Student: The target is the bacterial UPF0251 protein IPK13_03785, with this sequence: MPRPFCRRRIQGFPAAPVFKPAGVPLRDLEEVVLALDEYEAIRLADLNGLYQEQASEEMGVSRTTFSRIVDAAHRKIADAIVHGKAIRIEGGPVIEEGPVTGTDRRPRCCERHAKQKG

The starting design is a 69-residue minibinder: SDDLRFAVRVYRLFMRVFRENRGRSAAEIRRAQRRRGRAFARRQGRSEAVFQRAFELSFQIVAFLAANS

Computed backbone of the complex, before any changes:
């Protein structure tokens, strides 16, 4: 692999990562996994109403990549609604963005290229 | 499918209602979401059961996103 996978910025990790239909124990439900980048994308687009251009810039991805992440998230939510599944939030190629006013360090996307030593 | 597309539309409607009603109580927002979502479901000829599942999960997602923003 000539370069590492580039990460998507998120504003923090969710505290309670599971949603489910009422009245059914979680162990009896199929689960849909919503990745953390998918979670952040719907937070920006659906909850906060940001247009693709601004939201993709906040996540550090292209508009096309942002659209694909949102579409994937919507398909997973729809699957859970129609089929009565639990939604669990985990994983995804992300990095948590720190406070804007603190040290402004961008995460490195290409770790191998950053090192001088082979 | 038509059911999956409908579910996305209900979910997005609930997000829009939440945005339009920021500052209101959770109960007021939920009432508005239920009212408008049910009207939408009736116009689309969808069953009450599909709507109720869409409502339940969409409300949980909205509440979670708002609490973790």
């Amino acid at each position: 692999m000539p370069r590492p996978f580039c990460r998507r910025r998120i504003q923090g990790f969710p505290a309670a990562p599971v949603f489910k239909p009422a009245g059914v124990p979680l162990r009896d439900l199929e689960e849909v996994v919503l990745a953390l980048d998918e979670y952040e994308a719907i937070r920006l687009a659906d909850l906060n109403g940001l247009y693709q251009e601004q939201a993709s810039e906040e996540m550090g991805v292209s508009r096309t990549t942002f659209s694909r992440i949102v579409d994937a998230a919507h398909r997973k939510i729809a699957d859970a609604i129609v089929h009565g599944k639990a939604i669990r939030i985990e994983g995804g190629p992300v990095i948590e963005e720190g406070p804007v006013t603190g040290t402004d360090r961008r995460p490195r996307c290409c770790e191998r290229h950053a090192k001088q030593k082979g | 499918s038509d059911d999956l597309r409908f579910a996305v539309r209900v979910y997005r409607l609930f997000m829009r209602v939440f945005r339009e009603n920021r500052g209101r109580s959770a109960a007021e927002i939920r009432r508005a979401q239920r009212r408008r979502g049910r009207a939408f479901a009736r116009r689309q000829g969808r069953s009450e059961a599909v709507f109720q599942r869409a409502f339940e999960l969409s409300f949980q997602i909205v509440a979670f996103l708002a609490a973790n923003s």

How does it sit on the target?

Tutor: It uses its first and third helices. On helix 1, L4 and A7 lie against target A78, Y11 hydrogen-bonds to target D46, and M15, F18 and R19 gather around target L47. On helix 3, L57, I61, F64 and L65 cover a largely hydrophobic surface that includes target F19, Y39, I77 and I81. All structures and binding effects here come from computed models of the complex, not from measurements.

Student: The first candidate makes the binder edits Y11V and E56S. Besides its hydrogen bond, Y11 rests against target H74 and I77, while E56 bonds to the backbone of target A22. What happens?

Tutor: Predicted affinity decreases sharply, and the binder cannot be placed reliably. Valine lacks tyrosine's reach and hydroxyl, which may explain the loss, though E56S could contribute.

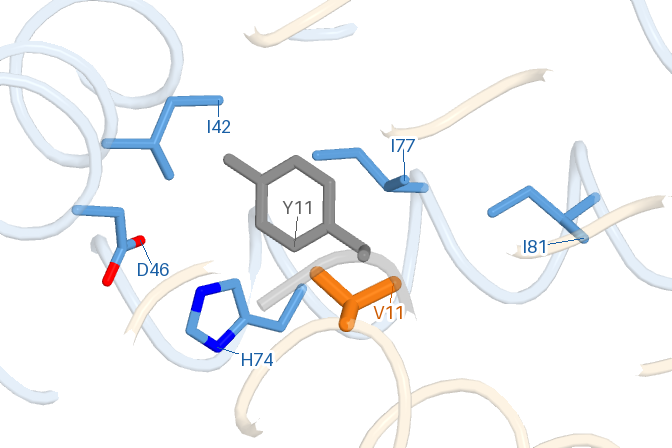
Y11V, with the old side chain in gray, the new one in orange, and target I42, D46, H74, I77 and I81 in blue. Throughout, dashed lines are the polar contacts of just the one model drawn; the discussion ignores those that don't recur across predictions.

Student: What about a leucine there, Y11L, together with S69E? The terminal S69 only grazes target R43 and L47.

Tutor: This also underperforms the start badly in silico, again without a trustworthy placement. Both candidates remove Y11, which suggests that an aliphatic side chain cannot replace its ring and its bond to target D46.

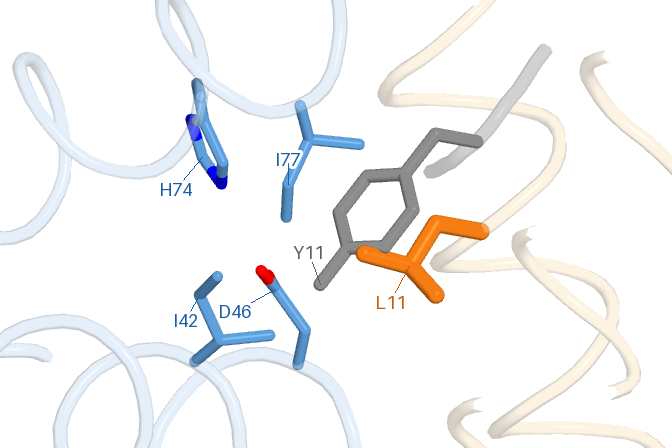
Y11L beside target I42, D46, H74 and I77.

Student: Next come R22N and L57Y. R22, in a loop, hydrogen-bonds to target N48 and the L47 backbone, and L57 touches target K20, A80 and I81.

Tutor: Predicted affinity increases, and this becomes the running best. Y57 spreads over target F19, P21, A80, I81 and G84, bonding to the G84 backbone. N22 makes no lasting contact, and binder Q60 loses its bond to target K20. The tyrosine's broad ring and polar tip probably outweigh those losses.

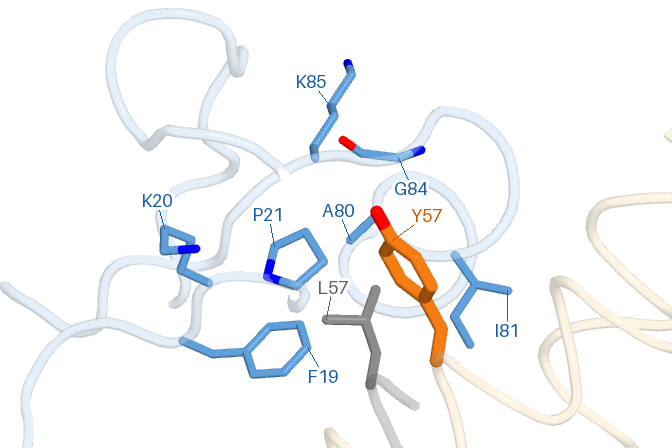
L57Y among target F19, K20, P21, A80, I81, G84 and K85.

Student: On that background, what does I61V do? I61 sits against target F19, I77, I81 and I87.

Tutor: It is predicted to be tolerated, with no gain, so isoleucine stays. V61 keeps only target F19 and I87, while the backbones of binder L65 and S69 gain bonds to target Y39, perhaps offsetting the missing methyl group.

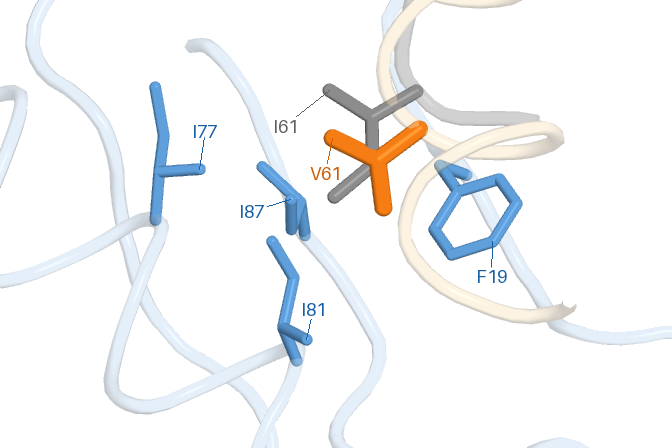
I61V with target F19, I77, I81 and I87.

Student: And M15L with Q60F? M15 contacts target D46 and L47, and Q60 leans on target F19.

Tutor: The pair is predicted to be very damaging. L15 keeps target D46, but both it and binder R19 lose target L47, while F60 finds no partner beyond target F19. Looser packing or an ill-fitting ring could be responsible; the two edits cannot be separated here.

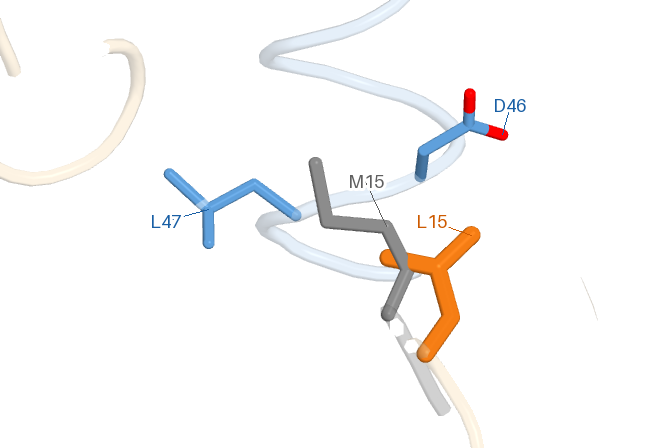
M15L next to target D46 and L47.

Student: N68W and S69D alter the binder's tail. N68 touches target P14 and Y39 and bonds to the backbones of target A15 and A16, whereas S69 makes only glancing contact.

Tutor: Predicted affinity is essentially unchanged, and neither edit is kept. W68 lies against target L36, Y39 and I89, and D69 brushes target R43. Hydrogen bonds seem to be traded evenly for hydrophobic contact.

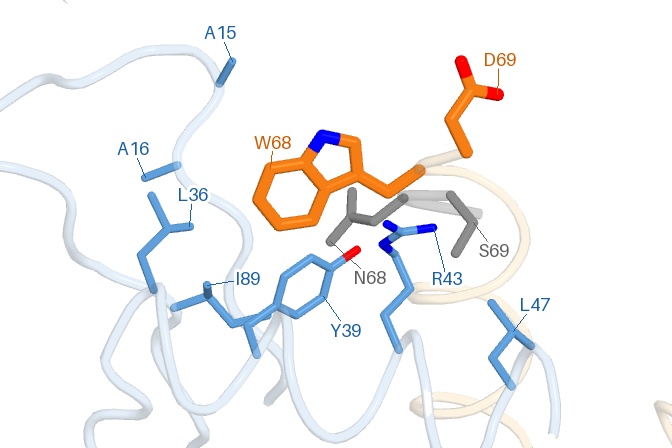
N68W and S69D with target A15, A16, L36, Y39, R43, L47 and I89.

Student: What of R12Y and R19T? R12 touches target H74. R19 bonds to the backbone of target D46 and runs along target L47, N48 and G49.

Tutor: The candidate underperforms heavily in silico, and no dependable model of the complex emerges. Threonine is probably too short to do the work of R19 and is less suited to a helix, but R12Y may matter too.

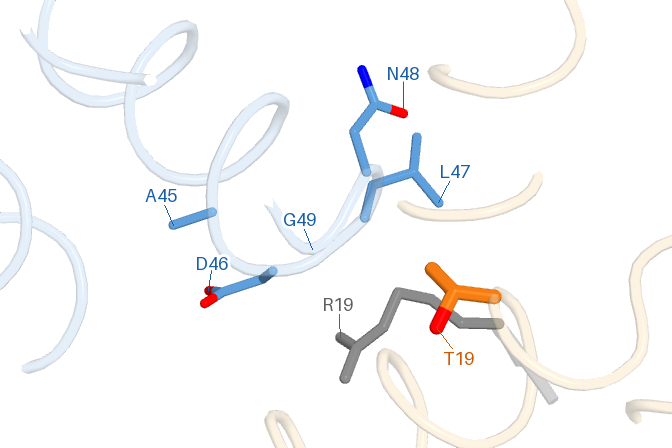
R19T near target A45, D46, L47, N48 and G49.

Student: Then there is L4D with R53L. L4 covers target A78 and V82, and R53 skims target I81 through G84.

Tutor: Predicted affinity decreases. D4 retains target A78, but both it and binder D3 lose target V82, and L53 has no stable contact. A carboxylate likely suits this nonpolar patch poorly, although its effect is not isolated.

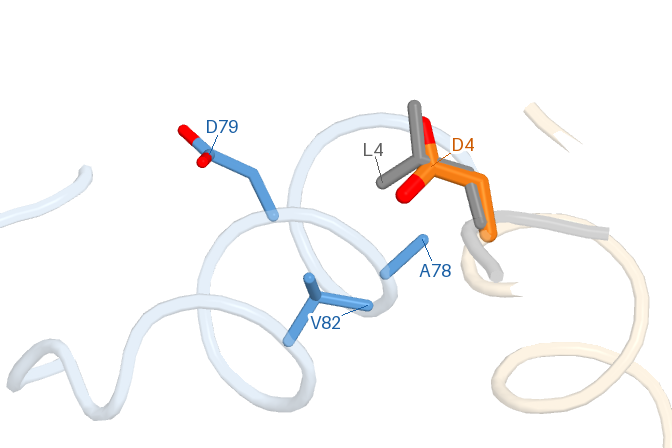
L4D facing target A78, D79 and V82.

Student: A7Y and S58I both add bulk. A7 meets target A78 and I81, and S58 hardly reaches that same isoleucine.

Tutor: They are predicted to be tolerated, but are not carried forward. Y7 touches target I81 and V82, and I58 settles on target I81. Position 7 gives up target A78 and binder D3 loses target V82, so the bulk may mostly redistribute contact.

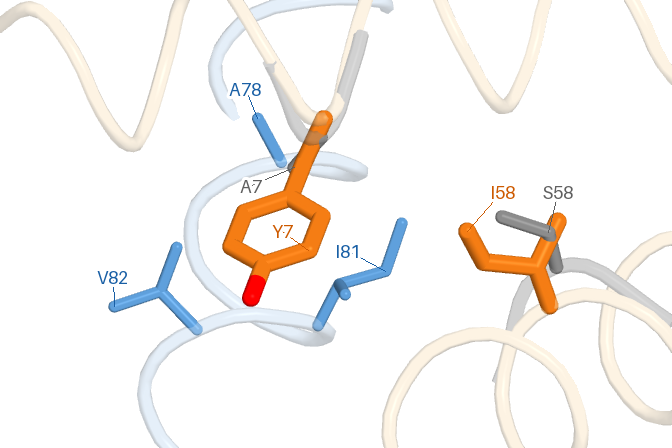
A7Y and S58I with target A78, I81 and V82.

Student: N22R restores the loop arginine, alongside A54V. N22 has no regular partner, and A54 only just reaches target I81.

Tutor: This outperforms the running best in silico and replaces it. R22 again bonds to the backbone of target L47, and V54 rests against target I81. Either could help, arginine through its reach and valine through added nonpolar surface.

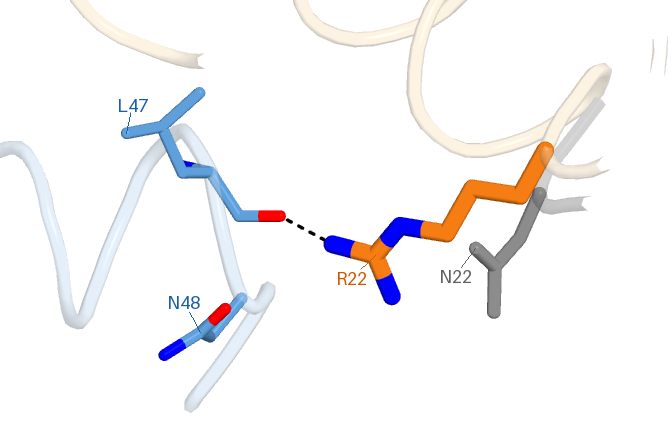
N22R beside target L47 and N48.

Student: From there, how do Y11T and F64L fare? Y11 still holds target D46, H74 and I77, and F64 spans target A16, V18, F19 and I89.

Tutor: Predicted affinity decreases steeply. T11 merely grazes target I77 and I81, and L64 keeps only target F19. Binder R12 gains a salt bridge to target D46, apparently too little to make up for removing both aromatic rings.

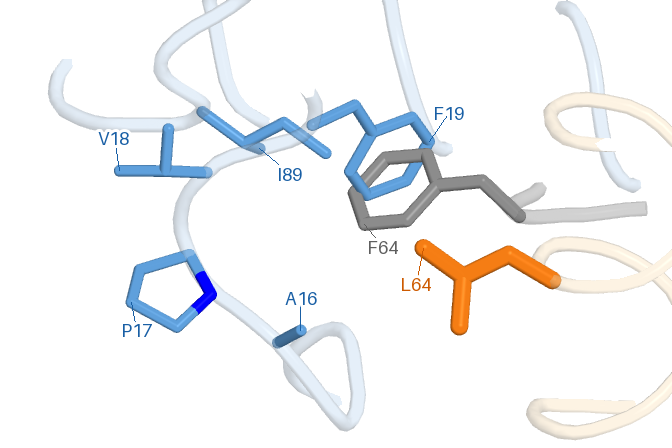
F64L with target A16, P17, V18, F19 and I89.

Student: What about R19K with F64V? F64 has those same partners, and R19 contacts target L47, G49 and the D46 backbone.

Tutor: Together they are predicted to be severely damaging. K19 touches target L47 without the backbone bond, and V64 reaches only target F19. Lysine preserves the charge, so the cost may lie in losing arginine's bonding geometry, the phenyl ring, or both.

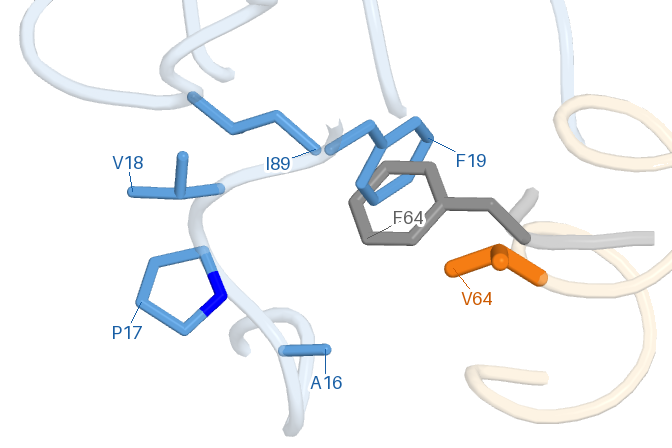
F64V with target A16, P17, V18, F19 and I89.

Student: And R19D alone, replacing the arginine that bonds to target D46?

Tutor: It underperforms in silico. D19 makes no persistent contact with the target. This isolates position 19: aspartate is short and cannot donate the hydrogen bond, and its charge may be unwelcome near target D46.

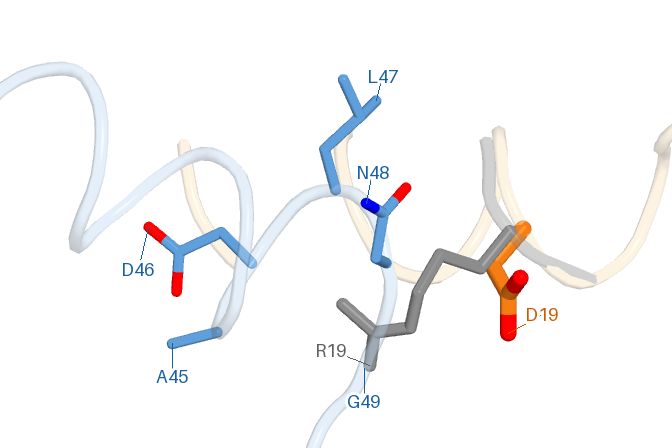
R19D near target A45, D46, L47, N48 and G49.

Student: Q60F and F64V now appear together. Both old residues touch target F19, with F64 also covering target A16, V18 and I89.

Tutor: Predicted affinity decreases. Both new residues contact only target F19, and binder Y57 loses target F19 and G84. A ring at 60 does not seem to substitute for one at 64.

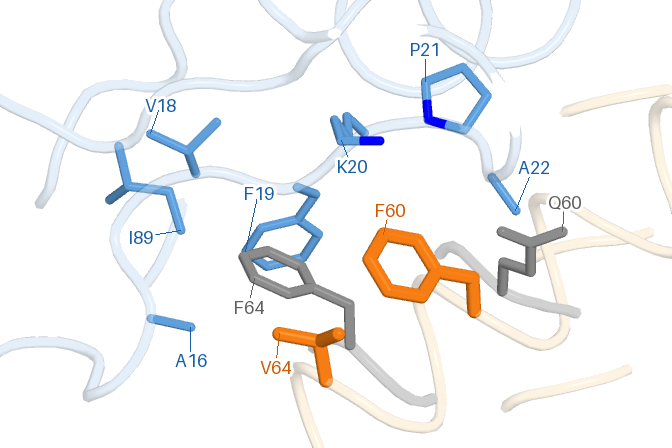
F64V and Q60F with target A16, V18, F19, K20, P21, A22 and I89.

Student: How about M15N and A66D? M15 lies on target D46 and L47, and A66 brushes the latter.

Tutor: The candidate performs about level in silico, so the running best stands. N15 keeps only target D46, while binder L65 picks up target L47 and binder R22 bonds to target N48. These may compensate, so losing contact between position 15 and target L47 cannot alone explain the earlier M15L and Q60F result.

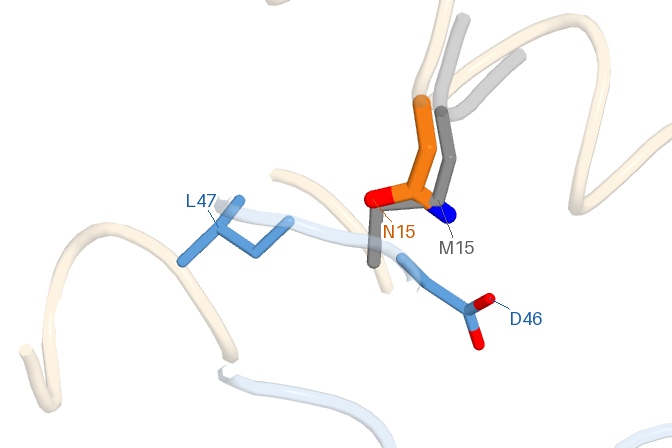
M15N next to target D46 and L47.

Student: I61L moves a branch in the side chain. At this point I61 touches target F19, I81 and I87.

Tutor: The edit is predicted to be advantageous and joins the running best. L61 keeps target F19 and I87 and reaches target I77 in place of I81. Since valine makes little difference and leucine matches isoleucine in size, shape is the likely reason.

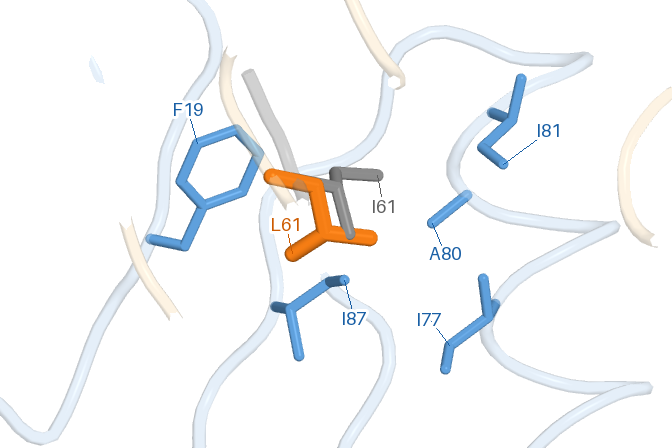
I61L among target F19, I77, A80, I81 and I87.

Student: Next are L4F and L65P. L4 rests on target A78 and V82, and L65 on target Y39.

Tutor: There is a large decrease in predicted affinity. F4 adds target D79 and H83, and P65 shifts to target L47, but binder Y57 loses target G84 and binder F64 loses target V18. Proline lacks a backbone amide hydrogen and may distort helix 3, so the effect of F4 alone remains unknown.

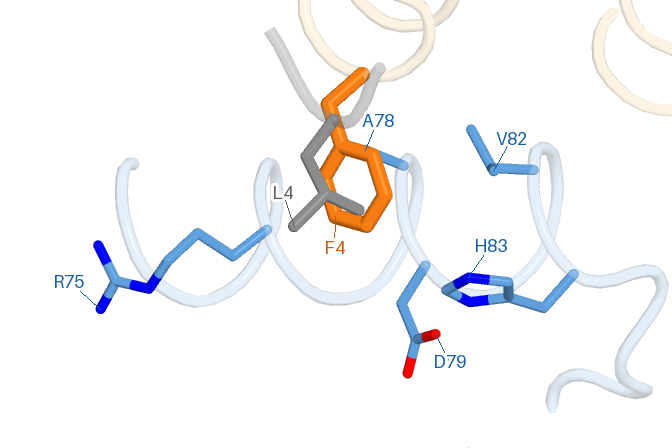
L4F facing target R75, A78, D79, V82 and H83.

Student: What do A7L and Y57D do? A7 meets target A78 and I81. Y57 covers target F19, P21, A80, I81 and G84, and now bonds to the backbone of target K85.

Tutor: They underperform by a wide margin in silico. L7 adds target V82, but D57 only skims target F19, P21 and I81. Putting a small charged group where the ring covered nonpolar surface is the likelier cause.

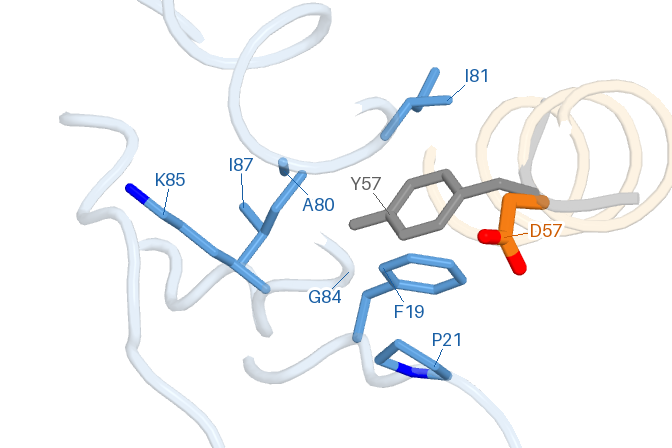
Y57D among target F19, P21, A80, I81, G84, K85 and I87.

Student: And V8R with R22K? V8 touches target H74, and R22 bonds to the backbone of target L47.

Tutor: Predicted affinity holds steady, and the edits are not adopted. K22 preserves the backbone bond, while R8 forms a salt bridge with target D71 and a hydrogen bond to target H74. The contacts do not explain why no gain follows.

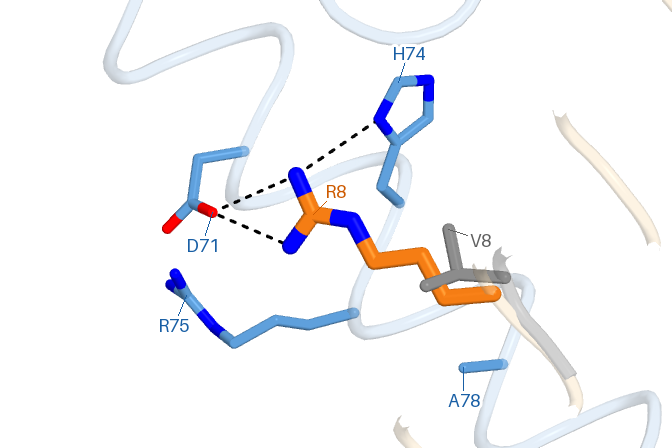
V8R with target D71, H74, R75 and A78.

Student: Which design comes out best overall?

Tutor: The one carrying A54V, L57Y and I61L, with R22 as in the start. It far outperforms the starting design in silico, and its interface is modelled with confidence. Its sequence is: SDDLRFAVRVYRLFMRVFRENRGRSAAEIRRAQRRRGRAFARRQGRSEAVFQRVFEYSFQLVAFLAANS

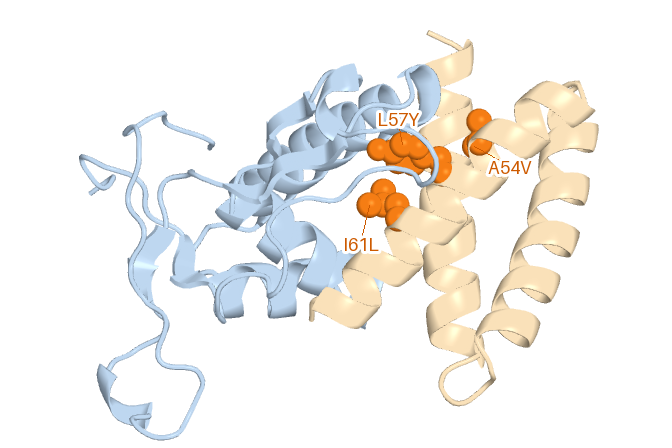
The whole final complex, with the target in pale blue, the binder in pale orange, and side chains that differ from the start as orange spheres.

Student: So what does this target want from a binder?

Tutor: The predictions favor well-fitted hydrophobic side chains on helix 3: tyrosine at 57 to cover target F19, P21 and I81 and bond to nearby backbone, leucine at 61 against target I77 and I87, and phenylalanine at 64 across target A16, V18 and I89. Valine at 54 may help too. On helix 1, they favor a nonpolar residue at 4, with tyrosine at 11 and arginine at 19 bonding to the side chain and backbone of target D46, respectively. Only positions 19 and 61 are edited alone, so the other preferences are inferred from paired edits.

Binder positions 8, 22, 58, 66 and 68 look more permissive, though extra contacts there do not guarantee higher predicted affinity. The predictions argue against shrinking the aromatics at 11, 57 and 64, placing aspartate at 4, 19 or 57, and putting proline into helix 3.